# Nanobody mutations against a DUF5655 domain-containing protein

The target was a DUF5655 domain-containing protein from unclassified Methanosarcinales, possibly a single domain of the full protein. Its binding site combined an N-terminal loop, strands bearing hydrophobic and small polar side chains, and a helix with both greasy and acidic residues. All structures and binding effects described here were predicted by computation, and none was measured in a laboratory.

Target sequence: MKESSIVDSIISMDSDALGDFYRLKIQACLINGWKLHVWEHATPKFQRYAYHVSKGTQLVIRWDNAPHHRQVNTFPHHKHVKEDILASKEMSIEDILEELEKMIQGGSS

Starting nanobody sequence: EVQLVESGGGVVQPGGSLRLSCVASRIDVSSSIMAWYRQTPGNQRDWLATIFRSGLKFYADSVKGRFTVSRDNAKNTVYLQMNSLRPEDTALYYCRDIMGSYWGQGTLVTVSS

Here is the predicted structure of the unmutated complex.
């Protein structure tokens, strides 16, 4: 049974689909009080995602593939840490939960 | 055409258990994001549980610890194991393929003393 050890609660799970398009939105509280927002918009041919983690109103980390940062060698995939935009592979919800588990339960940053 | 057929609903006393099944055709549940919802008259469908392609599972707070979503890929079936049932769990239960937005017809669960 696979359940995330760091997700405390799911505040909302919303989804829509029409034809071959779907959209998924998740809001979750993590065990350390951080908030996770998941946004995915996909068809069979493309995917856009944003995974946003905050502490109160402050960004902790965001992964997304919006095509605005051509300077990263992983374009369009990137992550935001504070004011920095860094390289990142393409991420899934499982990938970001694994990374968040390391950040929260590993005790280091 | 995608078809989802729920079954396993019925009448049960408070504290009882039921296992719902959702048999899919024309999609593979193993490569879909599958979810369970329920609906009471006059209300929108409430999300209960989701199982992702990887087997990752999420639950609504109202059912966490009492309900378990699972699947059997060989039978192309998704399950909802419902334990410690309460009268407020009385509803029509739906299976859904999130990615294609396909819904089943629903199976009725009644919890009454």
């Amino acid at each position: 049974m696979k359940e995330s050890s760091i997700v405390d609660s799911i505040i909302s799970m919303d989804s829509d689909a029409l034809g071959d398009f779907y959209r998924l939105k998740i809001q979750a509280c993590l065990i350390n009080g951080w908030k996770l927002h998941v946004w995915e918009h996909a068809t069979p041919k493309f995917q856009r995602y944003a995974y946003h983690v905050s502490k109160g109103t402050q960004l902790v980390i965001r992964w997304d593939n919006a095509p605005h940062h051509r300077q990263v060698n992983t374009f369009p995939h990137h992550k935001h840490v504070k004011e920095d935009i860094l390289a990142s592979k393409e991420m899934s919800i499982e990938d970001i939960l694994e990374e968040l588990e390391k950040m929260i339960q590993g005790g280091s940053s | 055409e995608v078809q989802l057929v729920e079954s396993g609903g019925g009448v049960v006393q408070p504290g009882g258990s039921l296992r719902l099944s959702c048999v899919a055709s024309r999609i593979d549940v193993s490569s879909s994001i599958m979810a369970w919802y329920r609906q009471t008259p006059g209300n929108q469908r409430d999300w209960l549980a989701t199982i992702f392609r990887s087997g990752l599972k999420f639950y609504a707070d109202s059912v966490k610890g009492r309900f378990t979503v699972s699947r059997d890929n060989a039978k192309n079936t998704v399950y909802l194991q419902m334990n410690s049932l309460r009268p407020e769990d009385t509803a029509l239960y739906y299976c859904r393929d999130i990615m294609g937005s396909y819904w089943g017809q629903g199976t009725l669960v009644t919890v009454s003393s």

Residues are numbered sequentially along each chain, not by an antibody scheme. Initially, binder framework residue W47 lay against target I10 and M13, CDR2 spanned the target's N-terminus, strands and helix, and CDR3 met target S15, A17 and Y22. Each step mutated the incumbent, the best design up to that point, and was compared with it. All mutations were in the binder.

## Step 1: Y59F + I98L

Y59F + I98L was predicted to strengthen binding and became the incumbent. In CDR2, Y59 had only grazed target E3 and I10, whereas phenylalanine, lacking the hydroxyl, settled against E3. In CDR3, leucine kept isoleucine's contact with target S15. Closer packing at 59 may have helped, but neither mutation was tested alone.

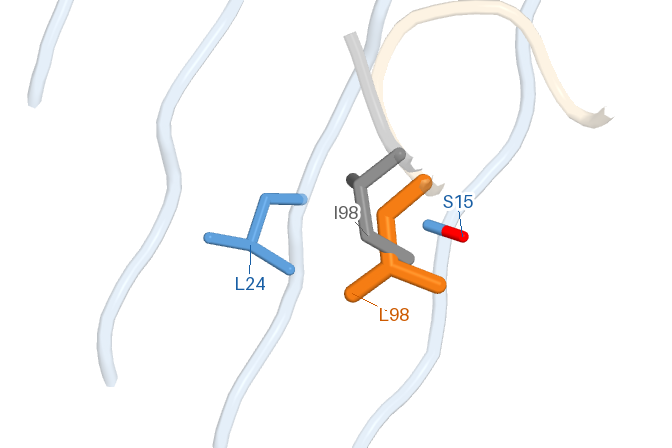
I98L is shown with target S15 and L24, with the old side chain in gray, the new one in orange and target residues in blue. Throughout, dashed lines are the polar contacts of just the one model drawn; the discussion ignores those that don't recur across predictions.

## Step 2: T50V + F52L

T50V + F52L greatly underperformed in silico and was discarded. In CDR2, T50 had brushed target M13, and F52 had rested on target L24 and I93. Leucine may have fitted that hydrophobic patch less well, but the variant could not be placed reliably, so its contacts were unknown.

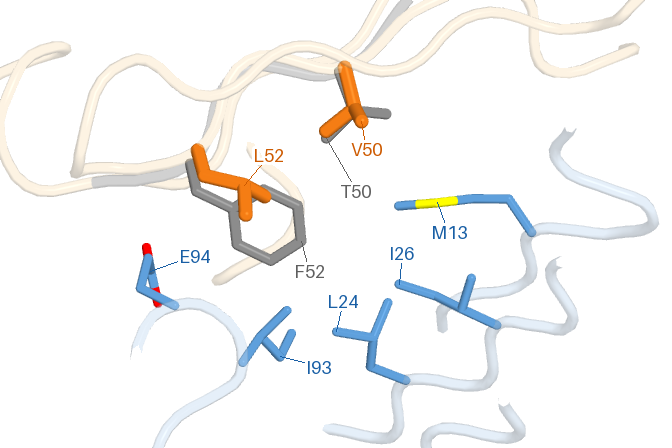
F52L and T50V are shown with target M13, L24, I26, I93 and E94.

## Step 3: F52G + G55T

F52G + G55T was far less likely to bind, by the model, and was dropped. No dependable complex emerged. Glycine removed the ring that had covered target L24 and I93, while threonine added a branched side chain in CDR2 near target K2. Either change could have unsettled the loop.

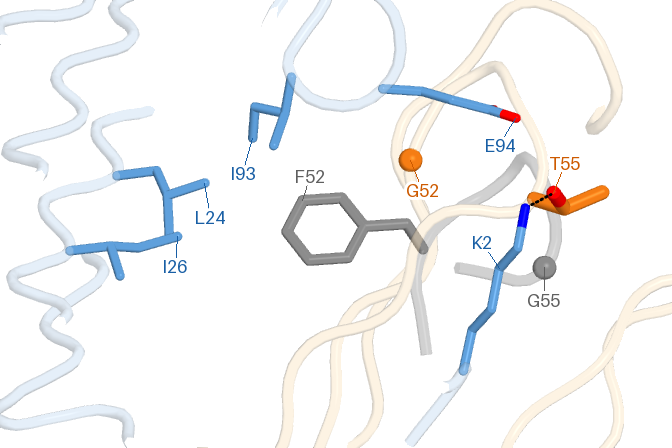
F52G and G55T are shown with target K2, L24, I26, I93 and E94.

## Step 4: G55T + F58L

G55T + F58L was expected to reduce affinity, and the incumbent stayed. In CDR2, F58 had reached target I10, M13, I93 and L97, but the smaller leucine retained only I10. T55 remained marginal to target K2, and binder K57 lost its backbone hydrogen bond to that residue. Either loss could have contributed.

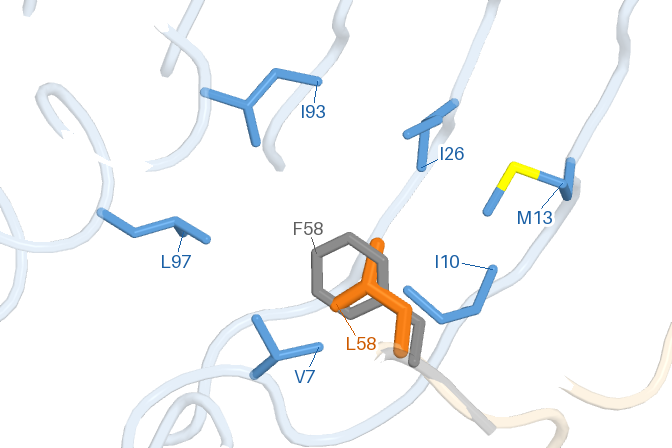
F58L is shown with target V7, I10, M13, I26, I93 and L97.

## Step 5: F52M + S54G + K57T

F52M + S54G + K57T outperformed the incumbent in silico and replaced it. Flexible M52 kept target I93 but released L24, and G54 gave up serine's hydrogen bonds to target K2 and E94. T57 preserved the backbone pairing with K2 and added a hydrogen bond from its hydroxyl to the K2 backbone. Elsewhere, binder T50 closed onto target M13, and binder R53 formed a salt bridge with target E40. These gains plausibly outweighed the losses, although no single mutation could be credited.

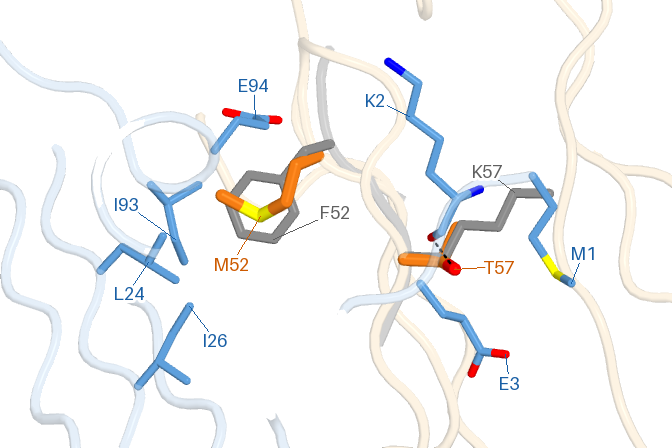
F52M and K57T are shown with target M1, K2, E3, L24, I26, I93 and E94.

## Step 6: T57I + L98T

T57I + L98T was predicted to be tolerated, with no real gain, and was not retained. Isoleucine kept the backbone pairing with target K2 and traded the hydroxyl's hydrogen bond for contact with target M1. T98 only skimmed target S15 and A17. Binder F58 gained target I26 while T50 lost target M13, so the exchanges may have balanced.

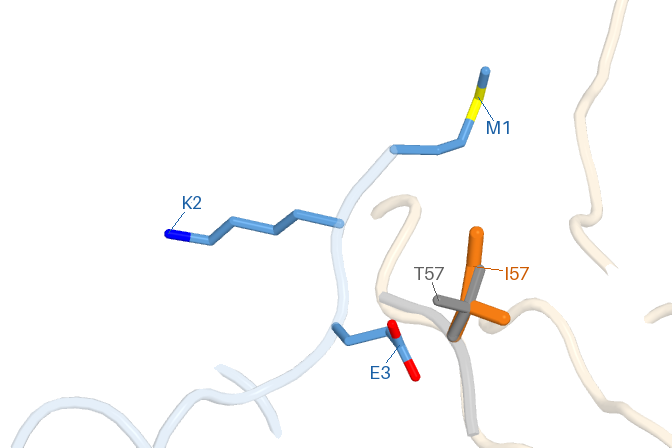
T57I is shown with target M1, K2 and E3.

## Step 7: G55S + F58T

G55S + F58T was predicted to be severely damaging and was rejected. Its placement on the target was uncertain. G55 had sat lightly by target K2 and E94, while F58 had covered target I10, M13, I93 and L97. A short, polar threonine probably suited that greasy surface poorly, though serine may also have disturbed the loop.

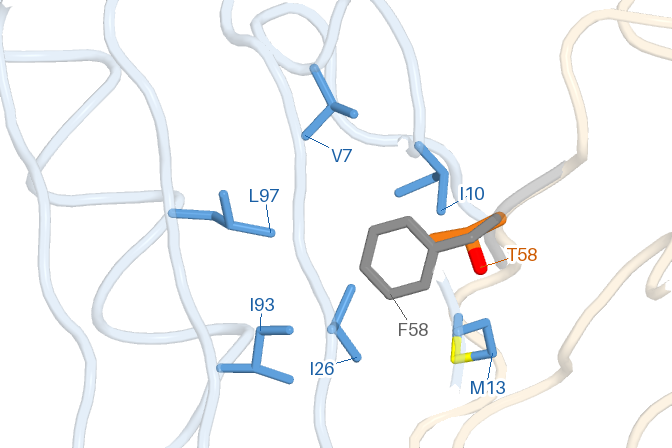
F58T, laid onto the earlier design's pose, is shown with target V7, I10, M13, I26, I93 and L97.

## Step 8: F58Y + M99E

F58Y + M99E was predicted to weaken binding sharply and was set aside. The binder shifted, leaving Y58 against target V7 and I10 but away from M13, I93 and L97. In CDR3, E99 kept methionine's contact with target Y22 but brought a negative charge close to target E40. Binder R53 lost its salt bridge, and binder L56 left target I93 and E94, despite new CDR3 hydrogen bonds to target S15 and D16. Charge repulsion and a hydroxyl on a hydrophobic surface were both plausible causes.

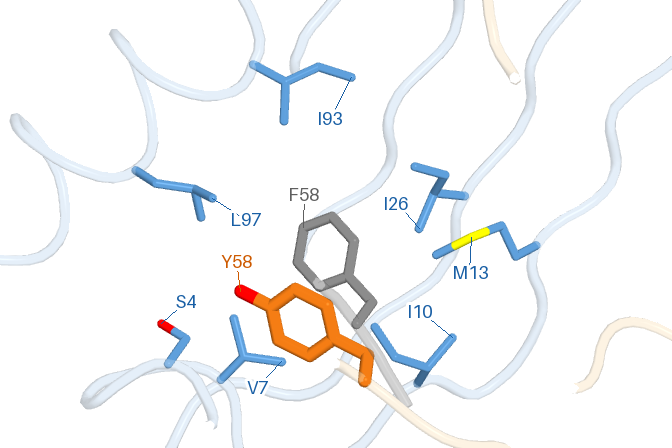
F58Y is shown with target S4, V7, I10, M13, I26, I93 and L97.

## Step 9: T50S + M99I

With T50S + M99I, expected affinity fell steeply, and the incumbent stood. The mutated positions still met target M13 and Y22, respectively, so their own contacts did not explain the result. Elsewhere, binder L56 and F58 both lost target I93, and binder K64 lost a hydrogen bond to target V7. New contacts with target V7 and S15 apparently did not compensate.

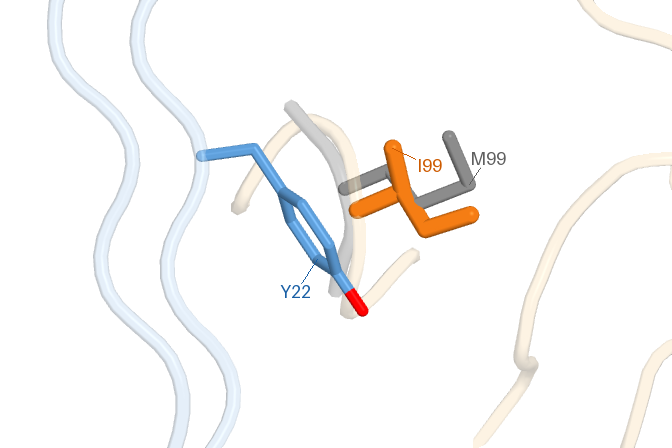
M99I is shown with target Y22.

## Step 10: F58L + S101G

F58L + S101G was expected to enhance affinity and became the incumbent. As in step 4, leucine kept only target I10, while CDR3 position 101 remained peripheral to target A17. This time, however, position 55 was glycine, and its backbone gained a hydrogen bond to target E94. The smaller residue at 58 may have let the remodelled CDR2 settle against the helix, but both the background and the accompanying mutation differed from step 4.

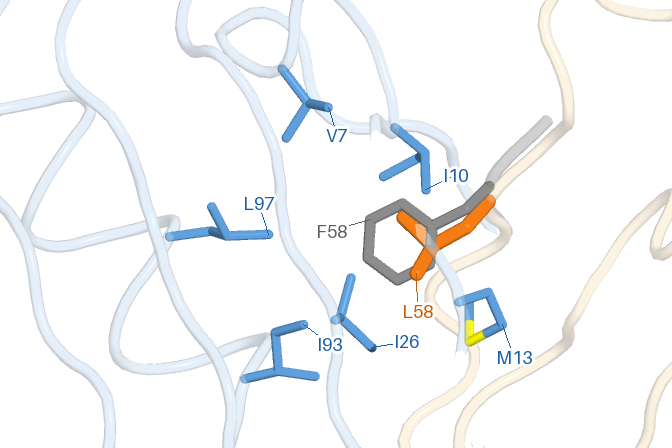
F58L is shown with target V7, I10, M13, I26, I93 and L97.

## Step 11: M99N + G100S

M99N + G100S left predicted binding essentially unchanged and was not adopted. Asparagine loosened the contact with target Y22, and position 100 stayed at the fringe of target A17. Close packing on Y22 therefore seemed dispensable here.

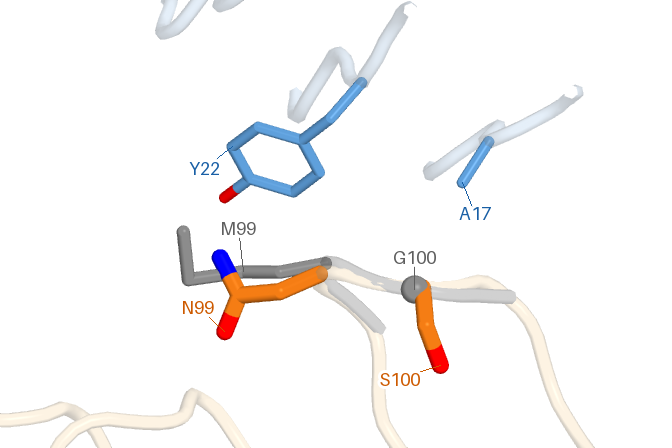
M99N and G100S are shown with target A17 and Y22.

## Step 12: G55Y + T57Y + L98S

G55Y + T57Y + L98S underperformed in silico and was discarded. Y55 kept the backbone bonds to target K2 and E94, leaned on both residues and hydrogen-bonded to target E98. Y57 spread across target M1, K2 and E3 but lacked threonine's extra bond to K2. S98 gave up leucine's close fit against target S15, although binder R96 gained a bond to that residue's backbone. The contacts offered no clear explanation, and broader contact did not bring a better prediction.

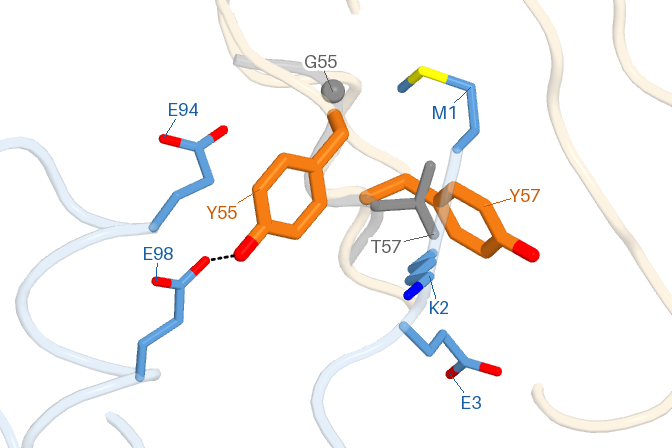
G55Y and T57Y are shown with target M1, K2, E3, E94 and E98.

## Step 13: T50W + M99L

The model made T50W + M99L much less likely to bind, and it was rejected. No trustworthy arrangement was found. T50 had fitted against target M13, where tryptophan was probably too bulky, but an effect of leucine beside target Y22 could not be excluded.

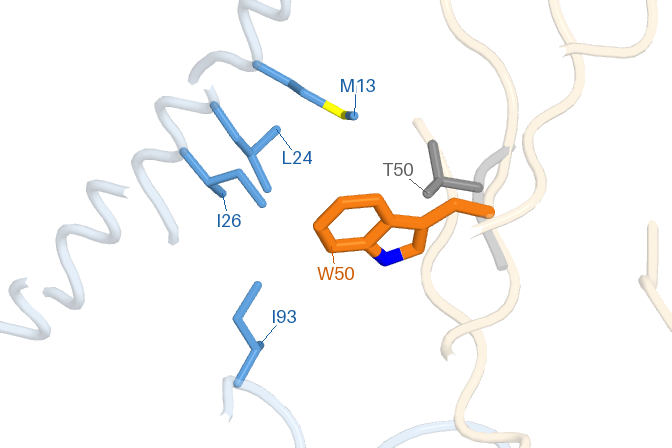
T50W is shown with target M13, L24, I26 and I93.

## Step 14: G55N + L56R

G55N + L56R was predicted to be highly damaging and was dropped. In CDR2, L56 had nestled among target E3, S4, I93, E94 and L97. Arginine retained only L97 of these and formed a salt bridge with target E101, but placed its positive charge near target K2. N55 stayed paired with K2, yet both mutated positions lost their backbone bonds to E94. Binder R53 took up E94, while T50 lost target M13. The new salt bridges seemed a poor exchange for leucine's fit.

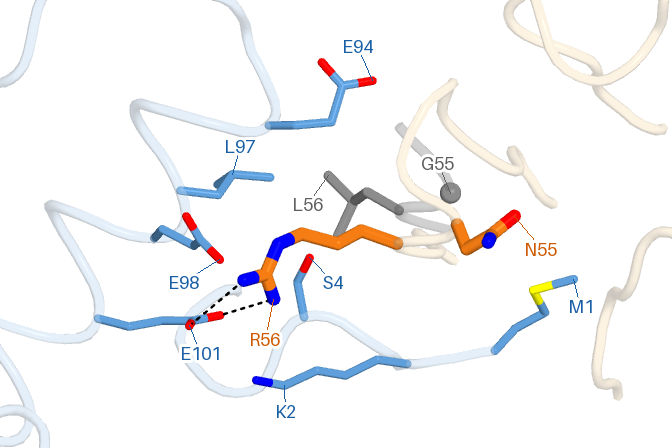
L56R and G55N are shown with target M1, K2, S4, E94, L97, E98 and E101.

## Step 15: R53I + L98W

R53I + L98W fell far below the incumbent in silico and was not kept. Isoleucine could not replace arginine's salt bridge to target E40, and tryptophan may have crowded the surface around target S15. Without a credible modelled complex, both explanations remained tentative.

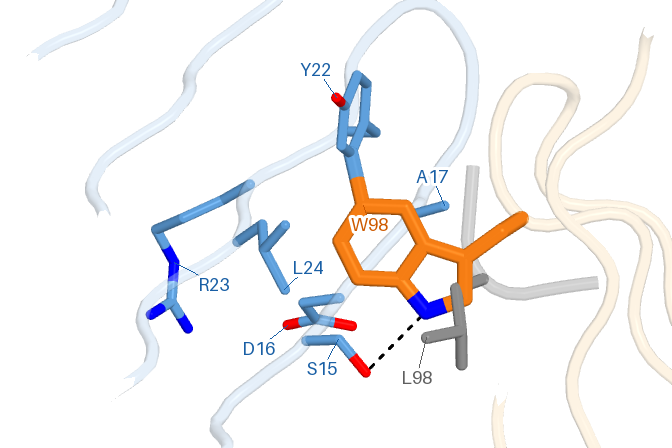
L98W is shown with target S15, D16, A17, Y22, R23 and L24.

## Step 16: M52I + L56T + L58V

M52I + L56T + L58V was expected to reduce affinity greatly and was rejected. The binding mode was unresolved. M52 had reached target I26 and I93, L56 had bridged the target's N-terminus and helix, and L58 had met target I10. Residues branching close to the backbone may have lacked the necessary reach or shape.

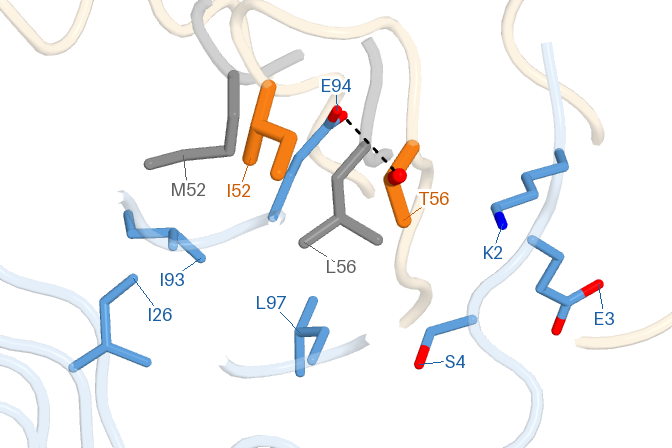
L56T and M52I are shown with target K2, E3, S4, I26, I93, E94 and L97.

## The final design and what the target favored

The best design came from step 10 and carried F52M + S54G + K57T + F58L + Y59F + I98L + S101G. It far outperformed the starting nanobody in silico, and its interface was modelled with confidence.

Final nanobody sequence: EVQLVESGGGVVQPGGSLRLSCVASRIDVSSSIMAWYRQTPGNQRDWLATIMRGGLTLFADSVKGRFTVSRDNAKNTVYLQMNSLRPEDTALYYCRDLMGGYWGQGTLVTVSS

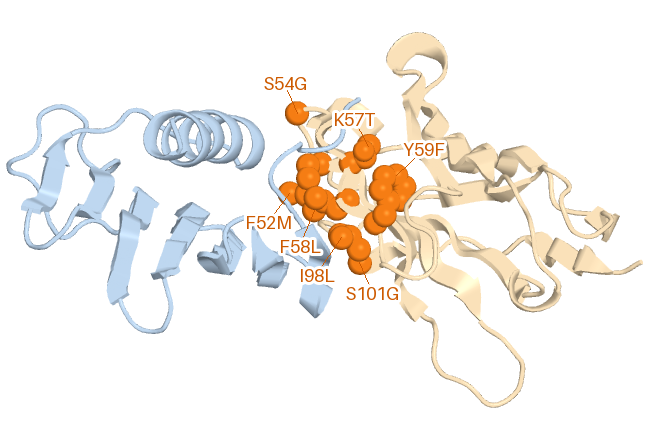
The final complex is shown with the target in pale blue, the binder in pale orange and side chains that differ from the start as orange spheres.

The predictions favored an interface carried mainly by CDR2, although combined mutations made each preference an inference. Binder W47, a compact T50, a flexible M52, and L56 and L58 covered the hydrophobic surface of target I10, M13, I26, I93 and L97, with F59 beside target E3. Glycines at binder 54 and 55 accompanied backbone hydrogen bonds to target E94, while G55 and T57 paired with target K2. Isoleucine appeared tolerable at 57. Binder R53 supplied a positive charge for target E40. In CDR3, R96 and a medium-sized residue at 98 suited target S15, and either methionine or asparagine served at 99.

The predictions argued against any tested replacement of binder T50 or G55, against glycine, leucine or isoleucine at 52, and against tyrosine, threonine or valine at 58. Tryptophan at 98, isoleucine or leucine at 99, and loss of R53 or L56 also occurred only in much poorer designs. Above all, they favored preserving the hydrophobic fit and backbone pairing of CDR2 while keeping positive charge away from target K2 and negative charge away from target E40.